Designing a minibinder against a Ktedonobacterales nitroreductase

An arginine stands at the edge of a patch rich in phenylalanines on the target, a nitroreductase from Ktedonobacterales. The starting binder, 65 residues long, meets this largely helical surface mainly with its first and third helices. All structures here are computed, and outcomes reflect predictions about the interface, not measured affinities.

Target: MFANRIRYFNKYVFNRVMLKFAGSSRSQFAVVRHVGRRSGKAYETPIIVLAQGDAFVIALTYGPKVDWYRNLVTAEHGTLLWQKKTYEIGKPESLDQAVALPLFPAFERFILQRSGVQDFVRVKSSIALPTSA

Starting binder: QKEPFDEEFTESDFQTFAAIMAVLRRYGGPEYREPSRVFDAYFDSGQYRKAKKVYLEVIEEFEAE

Backbone model:
């Protein structure tokens, strides 16, 4: 099966690859759970995050116009699965790329730079996050 | 001469392919190590048709799992 649609929809392939490893103890990929603004249905979207103190710094891999981010902004809360644990998260606040990007570990920073990601946000967690070395 | 990238995919698309291959190499297991290295070699040398072929073969196998 070699449908040209897979070639045209690189975002879908990237999401499928990230989702396979998201939430595991081996990766910094997380899953955000959000509710569609119009559909009312629950969705799960893979995202690249950095846990920092009581917050997650989240890369907007596909920019700020994507559904999961707009849903999170509207609801002002959401659920995030990271490292096999579930966290309640709050309203996102924008964070400059120049501040956010250097905080990520080398591998995730390489991925983000190669993907051209410029938009980052910070969300607070309802509980303290494990400190990563 | 035609562009170094095919009509379906841009330079940005190939950067995304490279990111995907890097993720698979890091987390996907040893079977992705050589294909990722080969992809990078083709991409870095401007052999984009060959890089695309490697990428598509890897993704086909990933999707079959």

Each mutant is made from the best design so far and compared with it. Substitutions are always in the binder.

1. Q: What does R26->L do to a first-helix position that rests against target F107? A: The mutant is a far poorer predicted binder and is dropped. It has no reliable pose to inspect, but arginine may offer reach and a polar tip that leucine lacks.

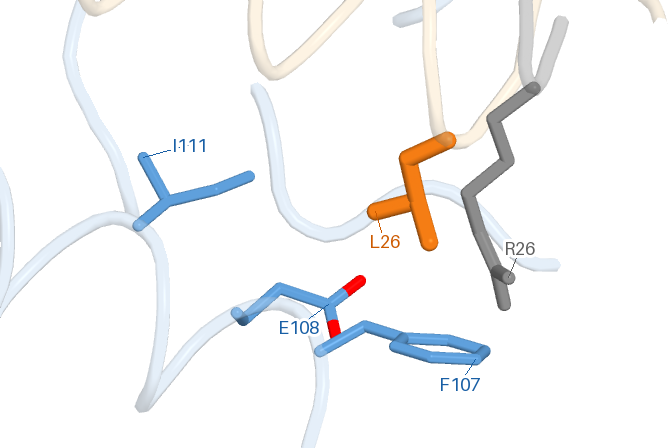
R26->L near target F107, E108 and I111, with the old side chain gray, the new one orange and target residues blue. Each close-up shows one of several predicted models, with close polar atoms joined by dashes; the text follows the consensus of the predictions, so the two can differ.

2. Q: Binder A18 touches target R114, and binder F62 lies against target R16, V17 and K20. How do A18->W and F62->Q fare? A: They give a far poorer predicted binder, with no dependable pose, and are discarded. Tryptophan may crowd the interface, or glutamine may cover less than the ring did.

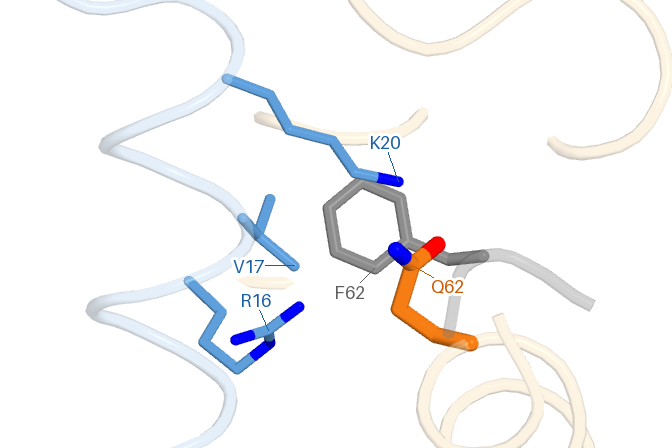
F62->Q near target R16, V17 and K20.

3. Q: What follows from F9->Y, in a loop touching target R7, and V23->M, against target V17, F21 and F29? A: Predicted binding is about the same, so neither is kept. Binder Y9 meets target I6 instead, while binder M23 trades target F21 for F14, F107 and I111. Binder Y27 also loses its packing with target R26, so gains and losses may cancel.

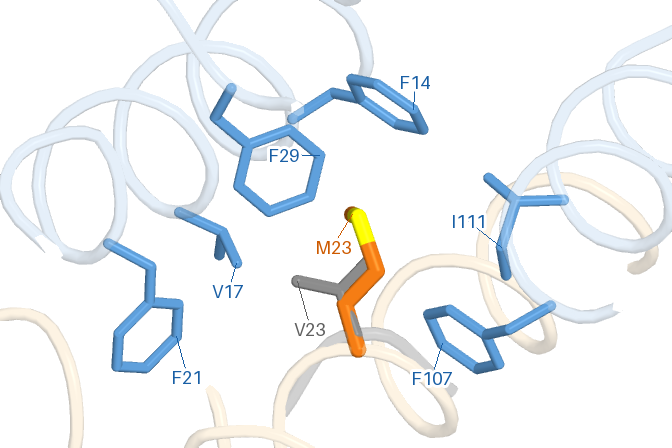
V23->M among target F14, V17, F21, F29, F107 and I111.

4. Q: On the third helix, binder L56 has no steady contact and binder E63 forms a salt bridge with target R16. What about L56->Y with E63->R? A: This is a poorer predicted binder, and it is set aside. Its placement is uncertain. Facing one arginine with another is a plausible cause, though the tyrosine could contribute.

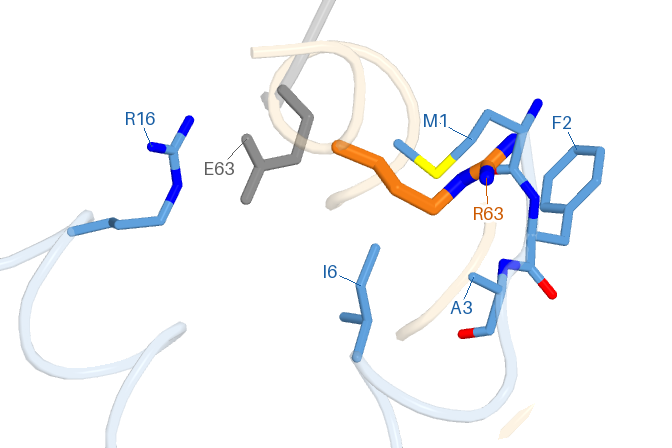
E63->R laid onto the earlier design's pose, near target F2, I6 and R16.

5. Q: Binder F9 touches target R7, and binder L24 touches target V17 and F21. What happens with F9->L and L24->F? A: A poorer predicted binder results, and neither substitution stays. Without a trustworthy pose, losing one ring cannot be separated from accommodating another.

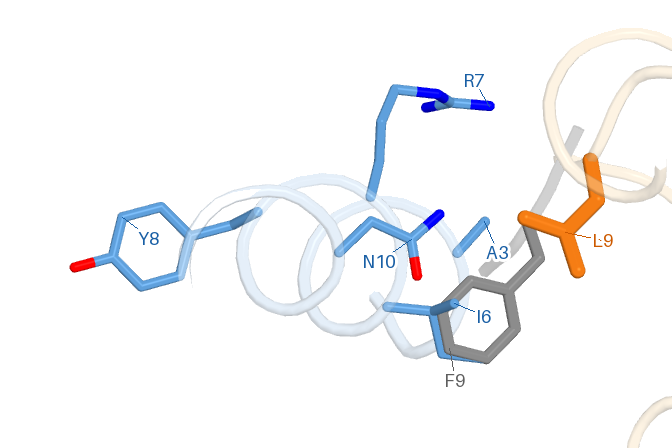
F9->L near target I6, R7 and N10.

6. Q: What is the effect of E8->W, at a salt bridge with target R7, plus R26->T, against target F107? A: The pair makes a far poorer predicted binder and is rejected. No convincing pose emerges. Removing a charge pair could hurt, as could shortening binder residue 26, consistent with mutant 1.

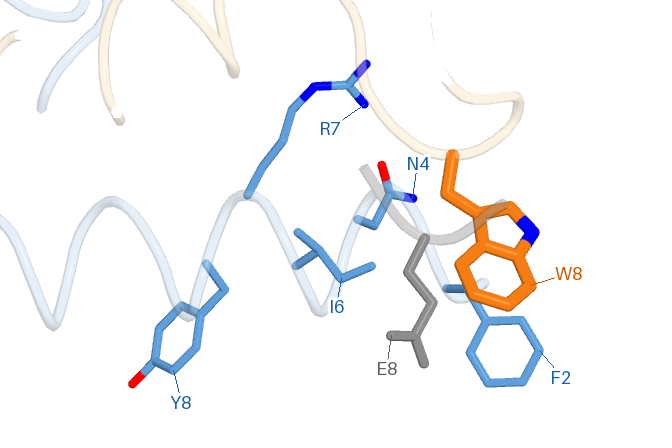
E8->W near target I6, R7 and Y8.

7. Q: Binder I20, in the first helix, contacts target V13 and F14. How does I20->T compare? A: It is a far better predicted binder and becomes the best design so far. The threonine touches target V17, binder T16 reaches target N10, and binder Y27 gains a backbone hydrogen bond with target R26, although binder L24 leaves target F21. The smaller side chain may let the helix settle more comfortably.

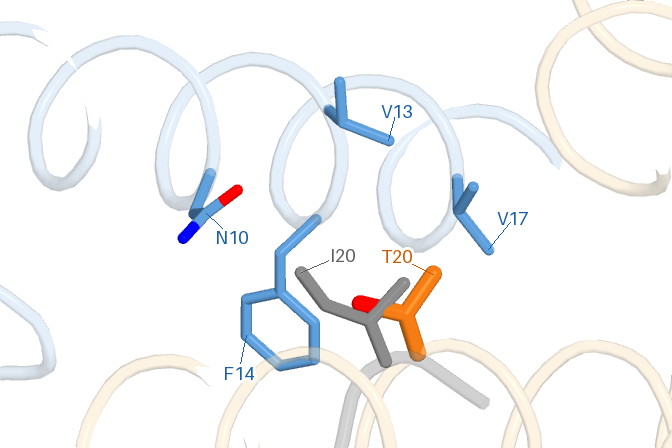
I20->T near target N10, V13, F14 and V17.

8. Q: Binder A19 now sits against target F14 and I111. What does A19->P bring? A: The mutant is a poorer predicted binder, so alanine stays. Proline keeps both contacts and adds target R114, but binder D13 loses its hydrogen bond to target N10. Lacking a backbone NH, proline probably strains the helix.

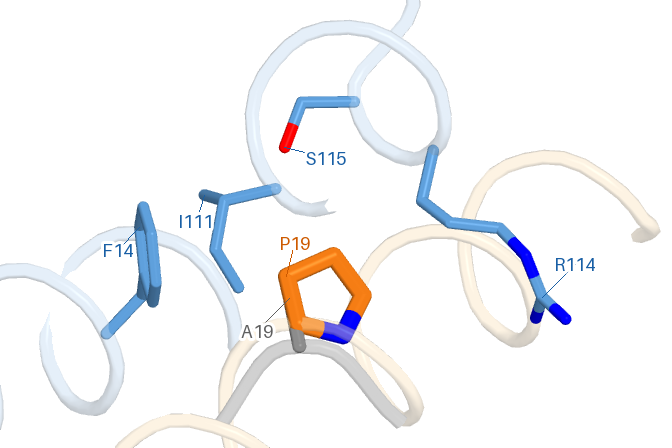
A19->P near target F14, I111 and R114.

9. Q: What comes of T16->L, beside target N10 and F14, together with A18->Q, beside target R114? A: The result is a better predicted binder, and both are carried forward. The leucine adds target K11 and S115. The glutamine meets target F110 and hydrogen-bonds to R114, as binder Q15 loses its own bond to that arginine. Binder T20 and L24 also pick up target F14 and F21, respectively. Broader coverage may explain the gain, but neither substitution is tested alone.

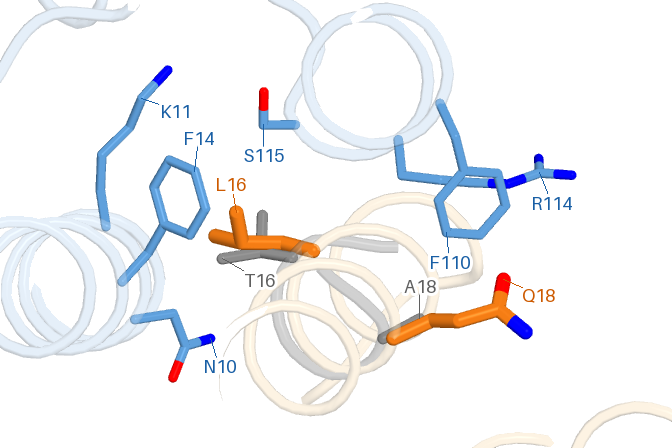
T16->L and A18->Q near target N10, K11, F14, F110, R114 and S115.

10. Q: How does L24->M play out against target V17 and F21? A: It yields a poorer predicted binder, and leucine remains. Methionine touches only target V17. Branched leucine may fit this hydrophobic spot more snugly than a flexible chain.

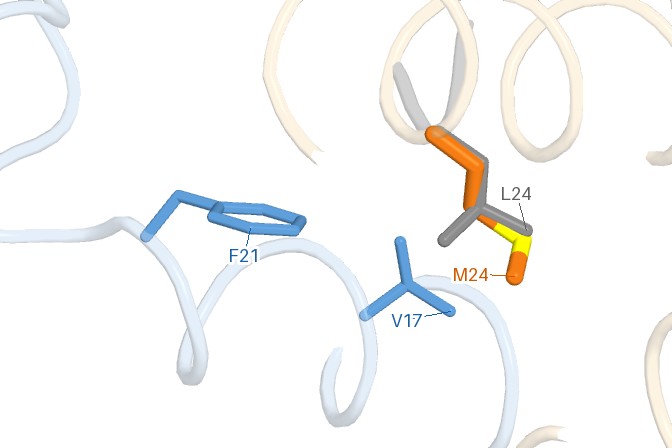
L24->M near target V17 and F21.

11. Q: Binder Y27 contacts target F21, R26, S27, F29 and F107, with a backbone hydrogen bond to that R26. What if Y27->E joins L24->M, beside target V17 and F21? A: This mutant is a far poorer predicted binder and is dropped. The glutamate retains only target F21, which the methionine and binder V23 both lose. The setback exceeds that of L24->M alone, suggesting that a small charged group cannot replace the ring among these phenylalanines.

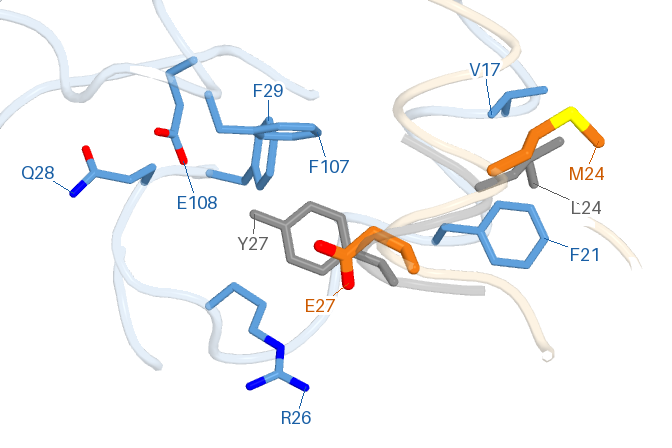
Y27->E and L24->M near target V17, F21, R26, F29 and F107.

12. Q: Binder L16 spans target N10, K11, F14 and S115, while binder Y27 holds the patch around target F29. What do L16->R and Y27->N do? A: Together they make a far poorer predicted binder and are discarded. The arginine has only a hydrogen bond to the backbone of target S115, the asparagine touches only target F21, and binder T20 loses target F14. Both positions shed packing, so either could be responsible.

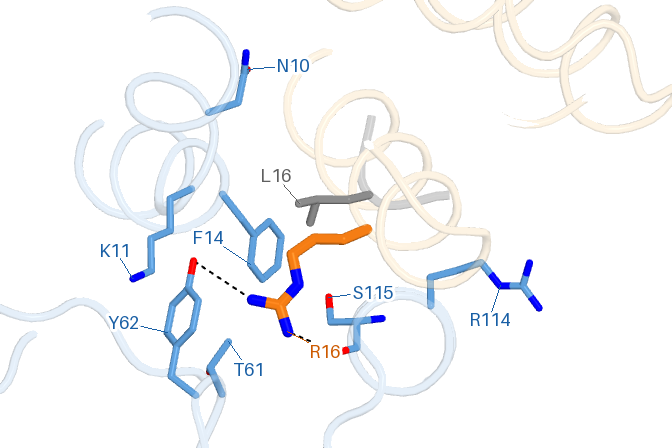
L16->R near target N10, K11, F14 and S115.

13. Q: What about Q47->K, in a binder loop with no steady target contact? A: It is an equivalent predicted binder, and glutamine is retained. Lysine finds no lasting partner either. Binder L24 loses target F21 here too, so that contact alone probably does not explain mutant 10.

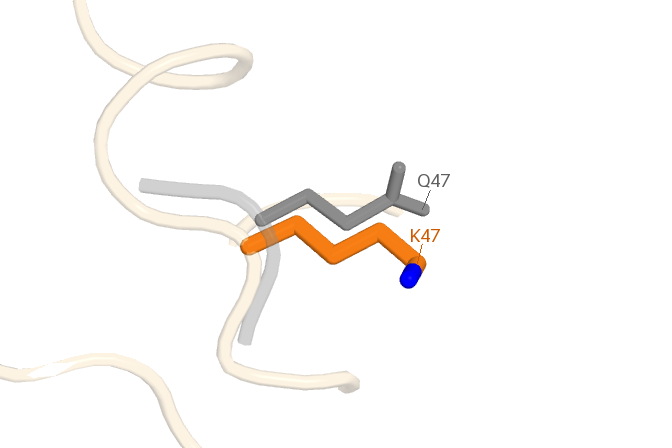
Q47->K, with no target residue close enough to be drawn.

14. Q: Binder F17 touches target N10, and binder S36, on the second helix, has no steady contact. How do F17->M and S36->A fare? A: They produce a better predicted binder, now the best design so far. Methionine keeps target N10, alanine stays off the interface, and binder Y55 gains a hydrogen bond to target N10. Methionine may make room for that bond, or alanine may steady its helix.

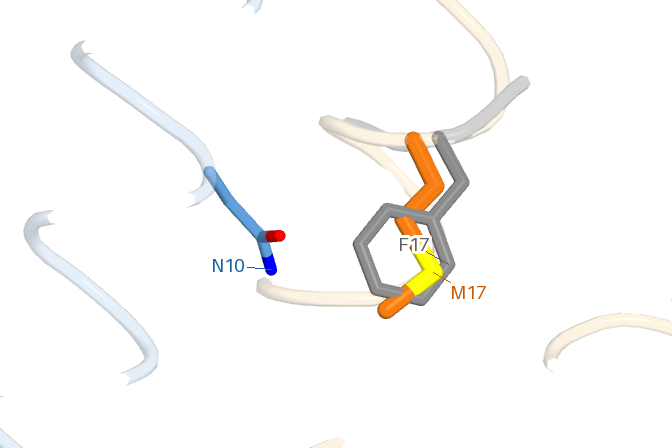
F17->M beside target N10.

15. Q: Binder Q18 touches target F110 and hydrogen-bonds to R114, and binder E65 pairs with target K20. What follows from Q18->Y and E65->W? A: A far poorer predicted binder emerges, and neither is kept. The rings touch the same partners, but without the hydrogen bond or salt bridge. Binder Q15 regains its bond to target R114, while binder L16, T20 and A22 lose target S115, F14 and F110, respectively. These charged sites probably prefer polar partners to bulk.

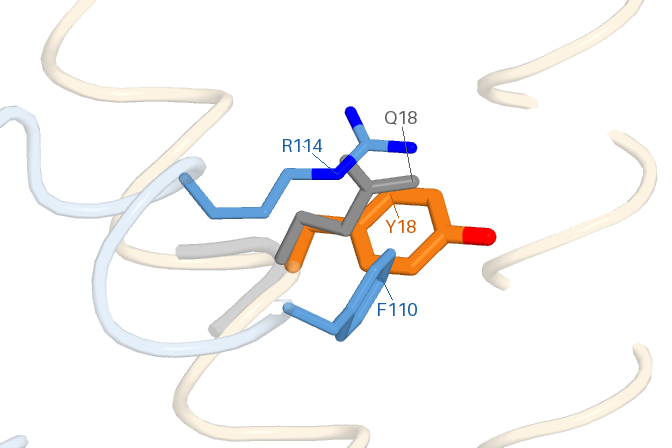
Q18->Y near target F110 and R114.

16. Q: What happens with R26->K, against target F107, and Y27->D, in the patch around target F21 and F29? A: The combination is a far poorer predicted binder and is set aside. No reliable pose is found. Losing the tyrosine may be enough, so lysine cannot be judged separately.

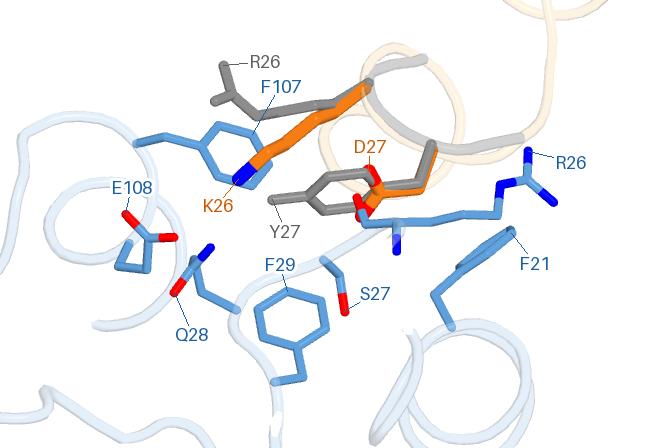
Y27->D and R26->K laid onto the earlier design's pose, near target F21, R26, F29 and F107.

The overall best is mutant 14, a far better predicted binder than the start, with a confidently modelled interface. It carries T16->L, F17->M, A18->Q, I20->T and S36->A.

Final binder: QKEPFDEEFTESDFQLMQATMAVLRRYGGPEYREPARVFDAYFDSGQYRKAKKVYLEVIEEFEAE

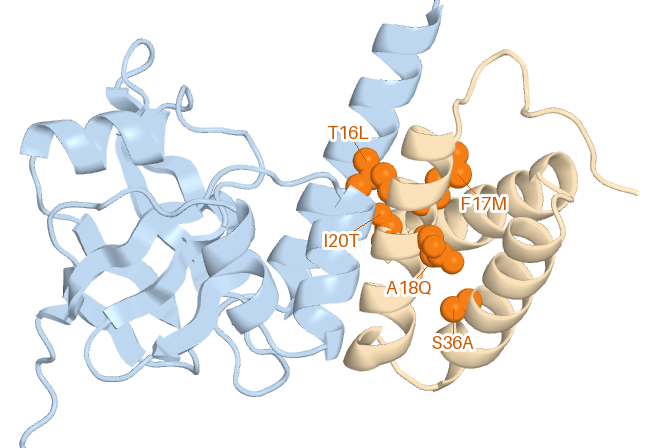
The final complex, with the target pale blue, the binder pale orange and side chains that differ from the start as orange spheres.

The predictions favor an unbroken first helix across the target's hydrophobic patch. Binder position 20 does best with threonine near target F14 and V17, and position 24 with leucine beside target V17 and F21. The binder's Y27 ring among target F21, F29 and F107, and its R26 against target F107, look worth preserving, since every mutant replacing either fares far worse.

With evidence only from paired substitutions, the predictions also favor binder L16 over target F14, binder Q18 bonding to target R114, and binder M17 beside target N10. On the far end, they support binder F62 over target V17, with glutamates at 63 and 65 facing target R16 and K20. They argue against proline at binder position 19, large aromatics at 18, small polar or acidic residues at 27, and losing those salt bridges.